# Interface variants of a minibinder against the TipAS antibiotic-recognition domain-containing protein

The target is the TipAS antibiotic-recognition domain-containing protein.

Target sequence: MTPHMSISTMDLDHADRCRRALAEEQAASLAATDGWAHVDKDQVHRDWHDLYGEIAAAITAGATPEDAAVQELVGRHYAIASRFYAPSRVAYIGMALLYAEDDGMRTWHNSYHPRMVEFLGAAMLRYAGSAL

Starting binder sequence: SELDRALRRLARLYRRAAREGRLGTEETEREAAAIVREARRRMGPDDIPSAYLLIFALYTAFGMTPEEWRRWARER

This is the structural model for those sequences.
Amino acid sequence: MTPHMSISTMDLDHADRCRRALAEEQAASLAATDGWAHVDKDQVHRDWHDLYGEIAAAITAGATPEDAAVQELVGRHYAIASRFYAPSRVAYIGMALLYAEDDGMRTWHNSYHPRMVEFLGAAMLRYAGSAL
Amino acid sequence: SELDRALRRLARLYRRAAREGRLGTEETEREAAAIVREARRRMGPDDIPSAYLLIFALYTAFGMTPEEWRRWARER
């Protein structure tokens, strides 16, 4: 099956809905939890570091975003994000857009592998459509 | 930590803005950006991942356009 959804080809109105959902859900979460006070941010950073290392290794080994093993890694990404709050389908897609659109986020993710943002974004889109 | 303090300040801003009907306004966006910019300025090089979590929190406040986000990031 050919993926029809990627960050670079997404319908503009859909992308805007995803960005707004992310903004609304995270703002509500910050307000309700006094700034995510319940989250162990050091543990989150360590877990993301380990996860992104595994995703980078998969990309280097020739994996595709649709591979079952990759989708399991994205499930871990979603579980880490869910420590803050459980993003809706559209908010999770908004998160993938943020990684691609913010220069700092792109640079940091791509320090793990030069194709990380594009690969992870496609994998997140697949995960959002199939699991959320 | 600088991250925790900044996130609590953002939480207070959003609660106040919600009560006053100012969510999604440019004024609220500027206030949130100032909180993030100050916190980022106080963070050392070892807090780079924390700075990206702050950018993440800022994006959630505004639905910034990619151009607006890039401008903010360039200003350090």
């Amino acid at each position: 099956m050919t993926p029809h959804m990627s960050i670079s080809t997404m319908d503009l109105d859909h992308a805007d809905r995803c960005r707004r959902a992310l903004a609304e859900e995270q703002a509500a979460s910050l307000a309700a939890t006094d700034g995510w006070a319940h989250v162990d941010k050091d543990q989150v950073h360590r877990d993301w570091h380990d996860l992104y290392g595994e995703i980078a290794a998969a990309i280097t080994a020739g994996a595709t975003p649709e591979d079952a093993a990759v989708q399991e890694l994205v499930g871990r990404h979603y579980a880490i994000a869910s420590r803050f709050y459980a993003p809706s389908r559209v908010a999770y897609i908004g998160m993938a857009l943020l990684y691609a659109e913010d220069d700092g986020m792109r640079t940091w993710h791509n320090s793990y592998h030069p194709r990380m943002v594009e690969f992870l974004g496609a994998a997140m889109l697949r995960y959002a459509g199939s699991a959320l | 930590s600088e991250l925790d303090r900044a996130l609590r300040r953002l939480a207070r801003l959003y609660r106040r803005a919600a009560r006053e009907g100012r969510l999604g306004t440019e004024e609220t966006e500027r206030e949130a950006a100032a909180i993030v910019r100050e916190a980022r300025r106080r963070m050392g090089p070892d807090d780079i991942p924390s700075a990206y979590l702050l950018i993440f929190a800022l994006y959630t406040a505004f639905g910034m356009t990619p151009e607006e986000w890039r401008r903010w990031a360039r200003e350090r």

All structures and binding effects described here are computed predictions, not experimental measurements.

## Helix 3 and the helix 1 contacts

For the first mutant, T60V, the model predicts essentially unaltered binding. In the starting design, T60 on binder helix 3 rests against target A23 and Q26. Valine is similar in size but lacks the hydroxyl group, and it keeps no steady contact with the target. The lost packing appears to matter little here, and the starting design remains the current lead.

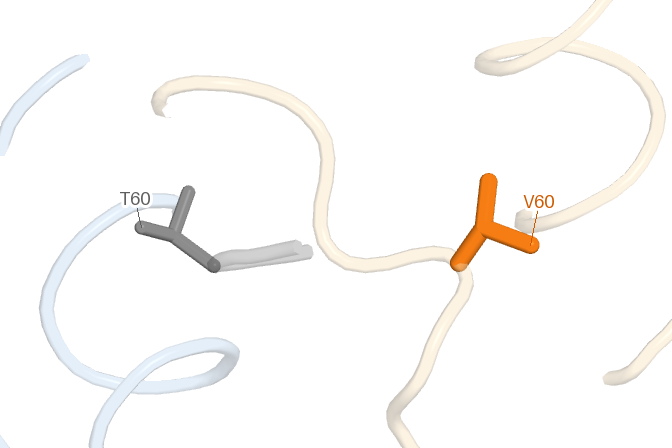
Close-up of T60V with the old binder laid onto the new pose, the old side chain in gray and the new in orange; target residues, blue elsewhere, are too distant to be drawn. Here and below, any dashes link polar atoms that lie close in one sampled model; a bond that most other predictions lack is treated as absent in the text.

Together, D4P, P49I and Y52M are predicted to render the binder far less sticky. In the current lead, binder D4 forms a salt bridge with target K41, binder P49 meets target H45, and binder Y52 covers target G104, M105 and W108. The mutant cannot be placed reliably. Proline removes a charge and may distort helix 1, but the three effects cannot be separated.

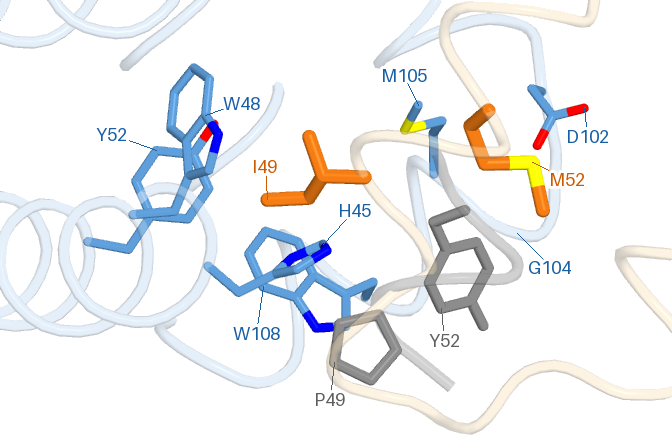
Binder mutations Y52M and P49I with target residues including H45, G104, M105 and W108.

The computed change in binding for L7S with A11K is a large decrease. On binder helix 1, L7 ordinarily lies against target G35 and W36, and A11 against target D34. No dependable complex emerges for the mutant. Serine gives up hydrophobic surface, while lysine may be too long for its site despite the nearby negative charge; either could be responsible.

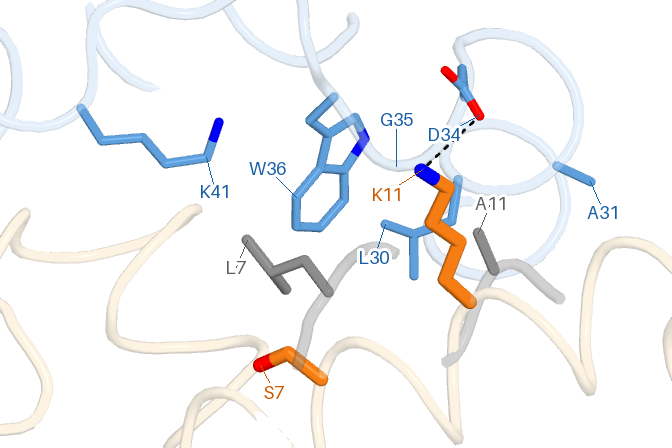
Binder mutations A11K and L7S with target residues including D34, G35 and W36.

With A11L alone, the binder is expected to bind much less tightly. The alanine sits against D34 in a target loop, whereas the leucine mutant has no well-defined bound position. Since leucine is also nonpolar and comfortable in a helix, its bulk is the likeliest problem.

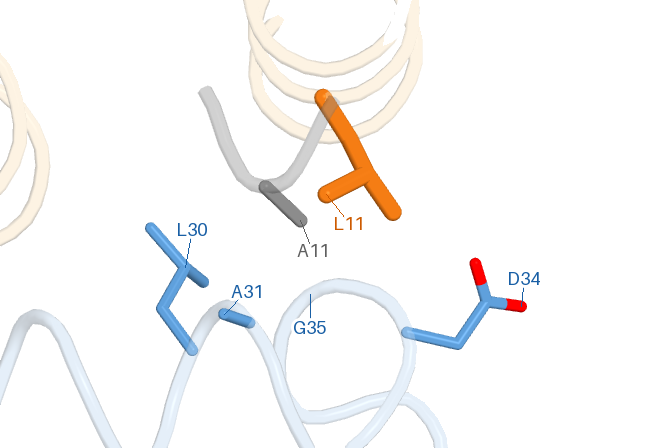
Binder mutation A11L with target L30, A31, D34 and G35.

The mutant combining L7E and W69F is modelled as a far looser binder than the current lead, and its placement is uncertain. Glutamate brings a charge to the position that packed against target G35 and W36, while phenylalanine shrinks the helix 4 side chain that met target L98. Both polar replacements of binder L7 thus accompany large losses, suggesting a need for hydrophobicity, although neither is tested alone.

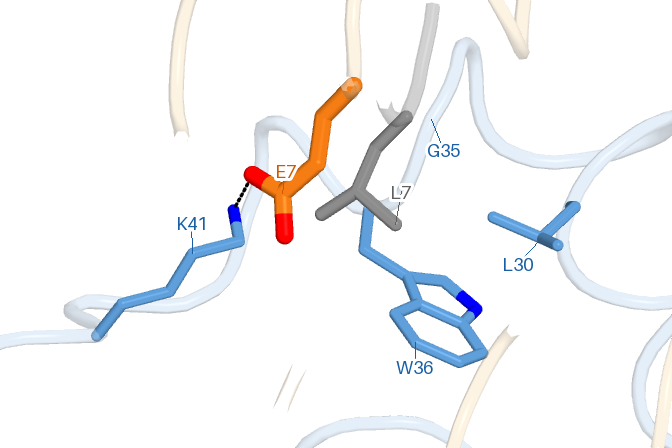
Binder mutation L7E with target L30, G35, W36 and K41.

## Helix 3 against target W108 and L98

For R8H, P49L and Y52F together, the model predicts impaired binding. Binder position 8 exchanges packing against target D34 for a hydrogen bond to it, and binder L49 reaches target W108 as well as H45. Binder F52 keeps target W108 but loses G104 and M105. The new contacts seemingly fail to repay what is given up, though the cost cannot be assigned to one mutation.

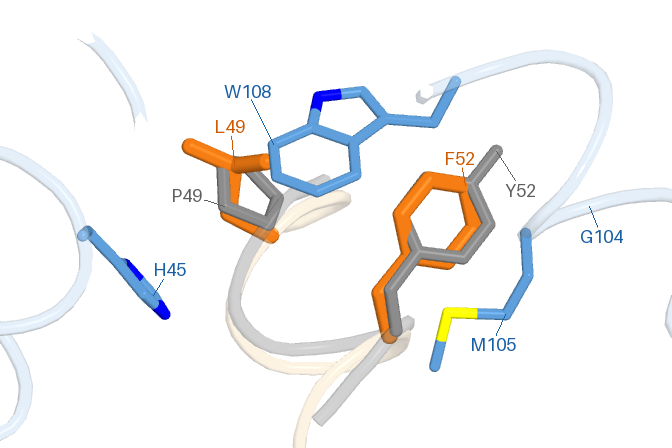
Binder mutations Y52F and P49L with target H45, G104, M105 and W108.

The pair Y52L and W69N renders the binder stickier in the prediction, and both mutations enter the current lead. Binder L52 retains target M105 and W108 while releasing G104, so an aliphatic side chain appears adequate for this hydrophobic patch. Binder N69 gives up the tryptophan's contact with target L98 and only grazes target D102. These contacts alone do not explain the gain.

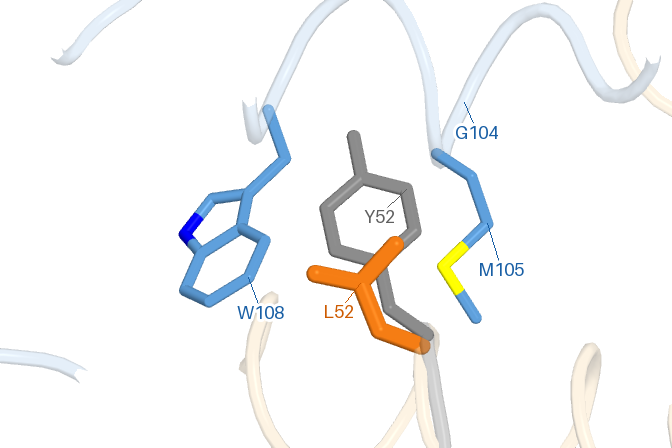
Binder mutation Y52L with target G104, M105 and W108.

The predicted change in binding for F56Q, A57V and W72Y is an increase, and all three are carried forward. Binder F56 packed against target Q26, W36, M95 and L98, with a backbone hydrogen bond to Q26; glutamine keeps only L98. Binder V57 adds target L30 to the alanine's contact with W36, while binder position 72 has no persistent partner before or after. Valine may fill a hydrophobic gap, but its contribution is not isolated.

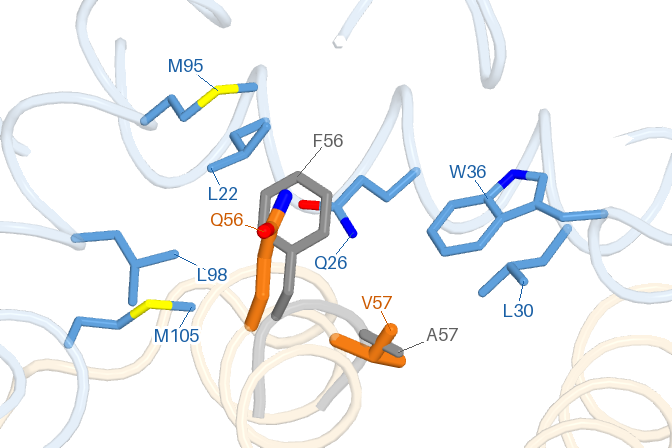
Binder mutations F56Q and A57V with target residues including Q26, L30, W36 and L98.

With Y59R, the binder is expected to bind less tightly. Binder Y59 hydrogen-bonds to target R19 and E101 and lies against target L98 and E101. Arginine could in principle pair with that glutamate, yet it merely brushes target A23. The site seems to suit a ring with a polar tip better than a flexible, charged chain.

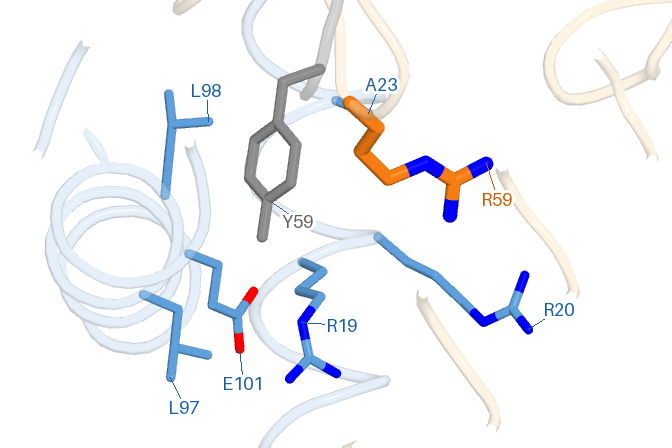
Binder mutation Y59R with target residues including R19, A23, L98 and E101.

The mutant carrying L3Q, A61L and N69Y is predicted to bind far more loosely than the current lead. Of the original binder residues, only L3 has a steady partner, target K41, and the mutant yields no trustworthy binding geometry. Loss of that packing is one plausible cause, and added bulk at binder position 61 or 69 is another.

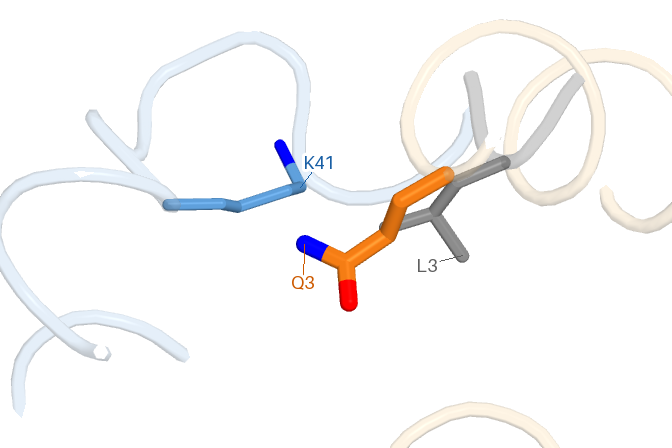
Binder mutation L3Q with target K41.

For Y59M, the model returns impaired binding. Methionine holds none of the tyrosine's contacts, and the binder shifts. Binder V57 gains target M105 and binder F62 gains target A27, but binder P49 leaves target H45 and binder L52 leaves target M105 and W108. Taken with Y59R, this suggests that tyrosine's combination of packing and hydrogen bonding is hard to replace.

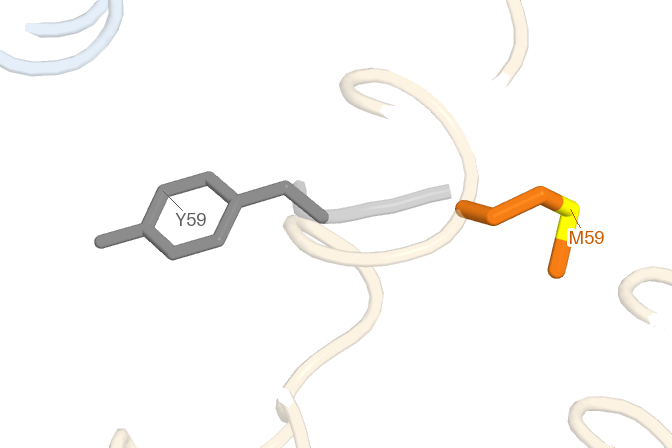
Binder mutation Y59M with the old binder laid onto the new pose and no target residue near enough to draw.

Q56Y is predicted to make the binder less sticky. Binder Q56 touches target L98, whereas tyrosine packs against target W36 instead. An aromatic contact with the tryptophan apparently does not compensate for losing the slimmer glutamine, which stays in the current lead.

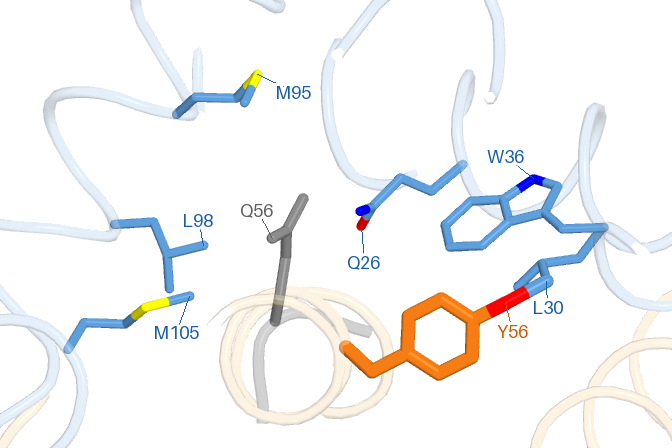
Binder mutation Q56Y with target residues including Q26, W36 and L98.

## Around target D34 and W36, and the interface margins

The computed change in binding for L58A is an increase, and this mutant becomes the current lead. Neither residue at this helix 3 position contacts the target steadily, but the binder settles differently. Binder A11 gains target L30, binder R12 forms a salt bridge with target D34, and binder P49 reaches target W108. In exchange, binder Y14 and I55 lose their packing against target L30 and D102, respectively, and binder Y59 loses its hydrogen bond to target E101. The benefit is presumably indirect, with the smaller side chain allowing the helices to reseat.

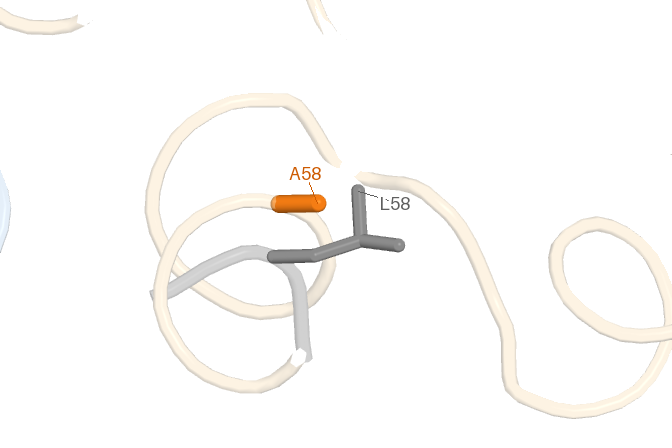
Binder mutation L58A, with no target residue close enough to be drawn.

With V57W, the binder is expected to bind much less tightly. Valine rests against target W36, but tryptophan finds no stable partner. The binder moves, regaining the contact between its Y14 and target L30 while losing those just acquired by its A11, R12 and P49. Position 57 accommodates alanine or valine, so the indole ring is probably too large.

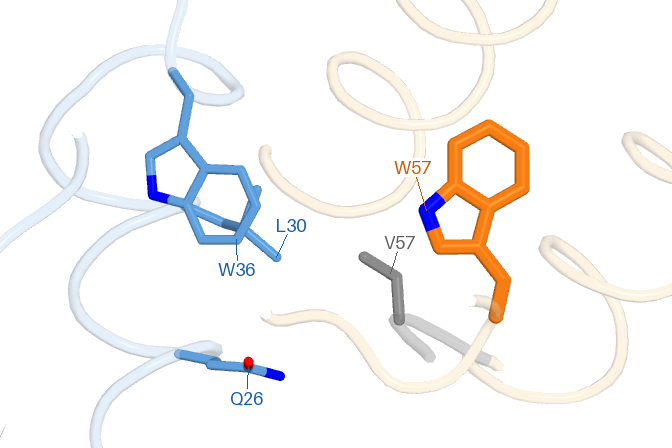
Binder mutation V57W with target Q26, L30 and W36.

L53R gives a binder that is modelled as far looser than the current lead. Binder L53 only skims target W36 and F84, and arginine makes a similarly glancing contact with target H45. The pose changes, bringing binder L7 and Y14 onto target L30 and again breaking the new contacts of binder A11, R12 and P49. A charge is probably costly in these aromatic surroundings, however lightly the leucine touches them.

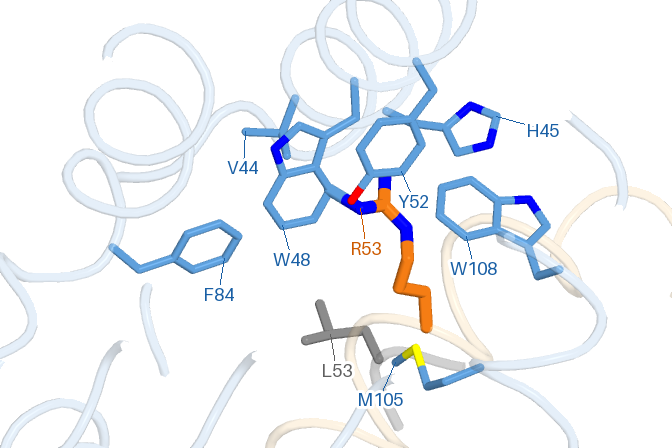
Binder mutation L53R with target residues including H45, W48, F84 and W108.

For A11Y, the model predicts severely impaired binding. Alanine packs against target L30 and D34; tyrosine spreads over target A31, D34 and G35 and hydrogen-bonds to D34. However, binder R12 and R15 both lose their salt bridges to that aspartate, and R15 also loses its hydrogen bond to the backbone of target A31. As with A11L, bulk seems to be the difficulty, here at the expense of the neighboring arginines.

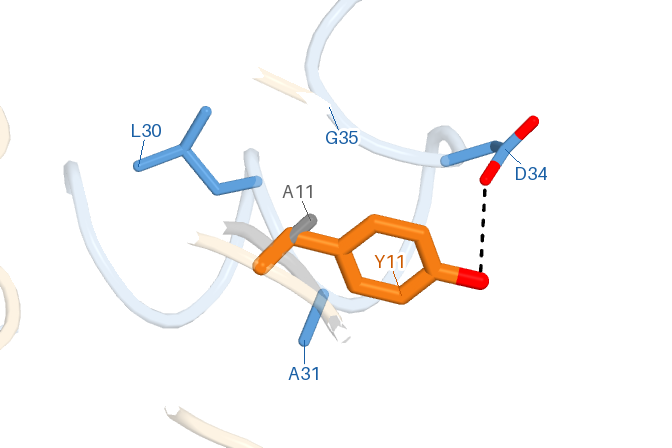
Binder mutation A11Y with target L30, A31, D34 and G35.

Combining L3A with Q56Y is predicted to leave the binder far less sticky. Binder A3 no longer reaches target K41. In the current lead, binder Q56 hydrogen-bonds to target Q26 and packs against target Q26, L98 and M105; tyrosine has a backbone hydrogen bond to Q26 and instead meets target W48 and F84. As the binder shifts, its L7 and Y14 gain contacts, while its R8, A11 and R12 lose contacts with target D34 or L30. Q56Y was unfavorable alone in an earlier lead, but its share of this loss is unknown.

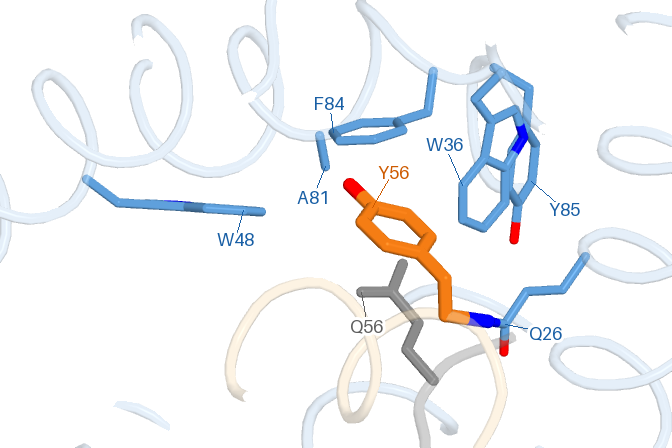
Binder mutation Q56Y, with the old binder laid onto the new pose, among target residues including Q26, W48 and F84.

The predicted change in binding for N69W is an increase, and the mutation is kept, restoring the starting residue on binder helix 4. Neither side chain has a lasting target contact, but binder Y59 now packs against and hydrogen-bonds to target D102. Tryptophan may support the binder's own fold and so help position the tyrosine. The result also hints that Y52L drove the gain it shared with W69N, although the background has since changed.

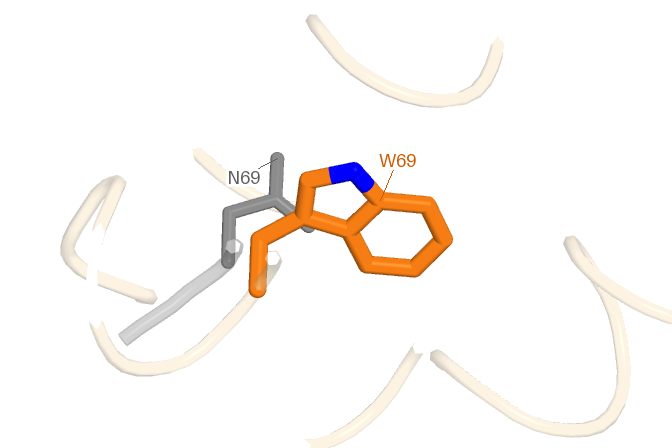
Binder mutation N69W, with no target residue near enough to be drawn.

## The interface as a whole

This last mutant is the best design overall and is predicted to bind far better than the start. It differs from the starting sequence by Y52L, F56Q, A57V, L58A and W72Y, and its interface is modelled with confidence.

Final binder sequence: SELDRALRRLARLYRRAAREGRLGTEETEREAAAIVREARRRMGPDDIPSALLLIQVAYTAFGMTPEEWRRYARER

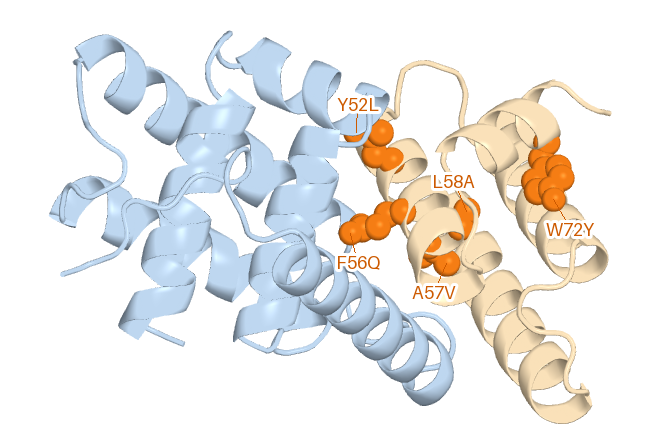
The whole final complex, with the target in pale blue, the binder in pale orange and the side chains that differ from the start as orange spheres.

On binder helix 1, the predictions favor a close approach to the target loop from D34 to W36. This calls for a small alanine at position 11, arginines at 12 and 15 to pair with target D34, and probably a hydrophobic leucine at 7. Binder L3 and D4 engage target K41, though the evidence for positions 3, 4 and 7 comes only from combined mutations.

On binder helix 3, the favored design presents moderately sized nonpolar residues: P49 and L52 against target W108, V57 against target W36, and leucine at 53. Glutamine is preferred to tyrosine at 56, where it can bond to target Q26, and tyrosine is preferred to arginine or methionine at 59, beside target L98 and D102. Binder A58 and W69 are favored without steady target contacts, so supporting positions also deserve attention.

The predictions argue against bulk at binder positions 11 and 57, a positive charge at 53, removal of the tyrosine at 59 and, less certainly, polar residues at 7. They favor side chains that fit without displacing their neighbors' contacts with the target.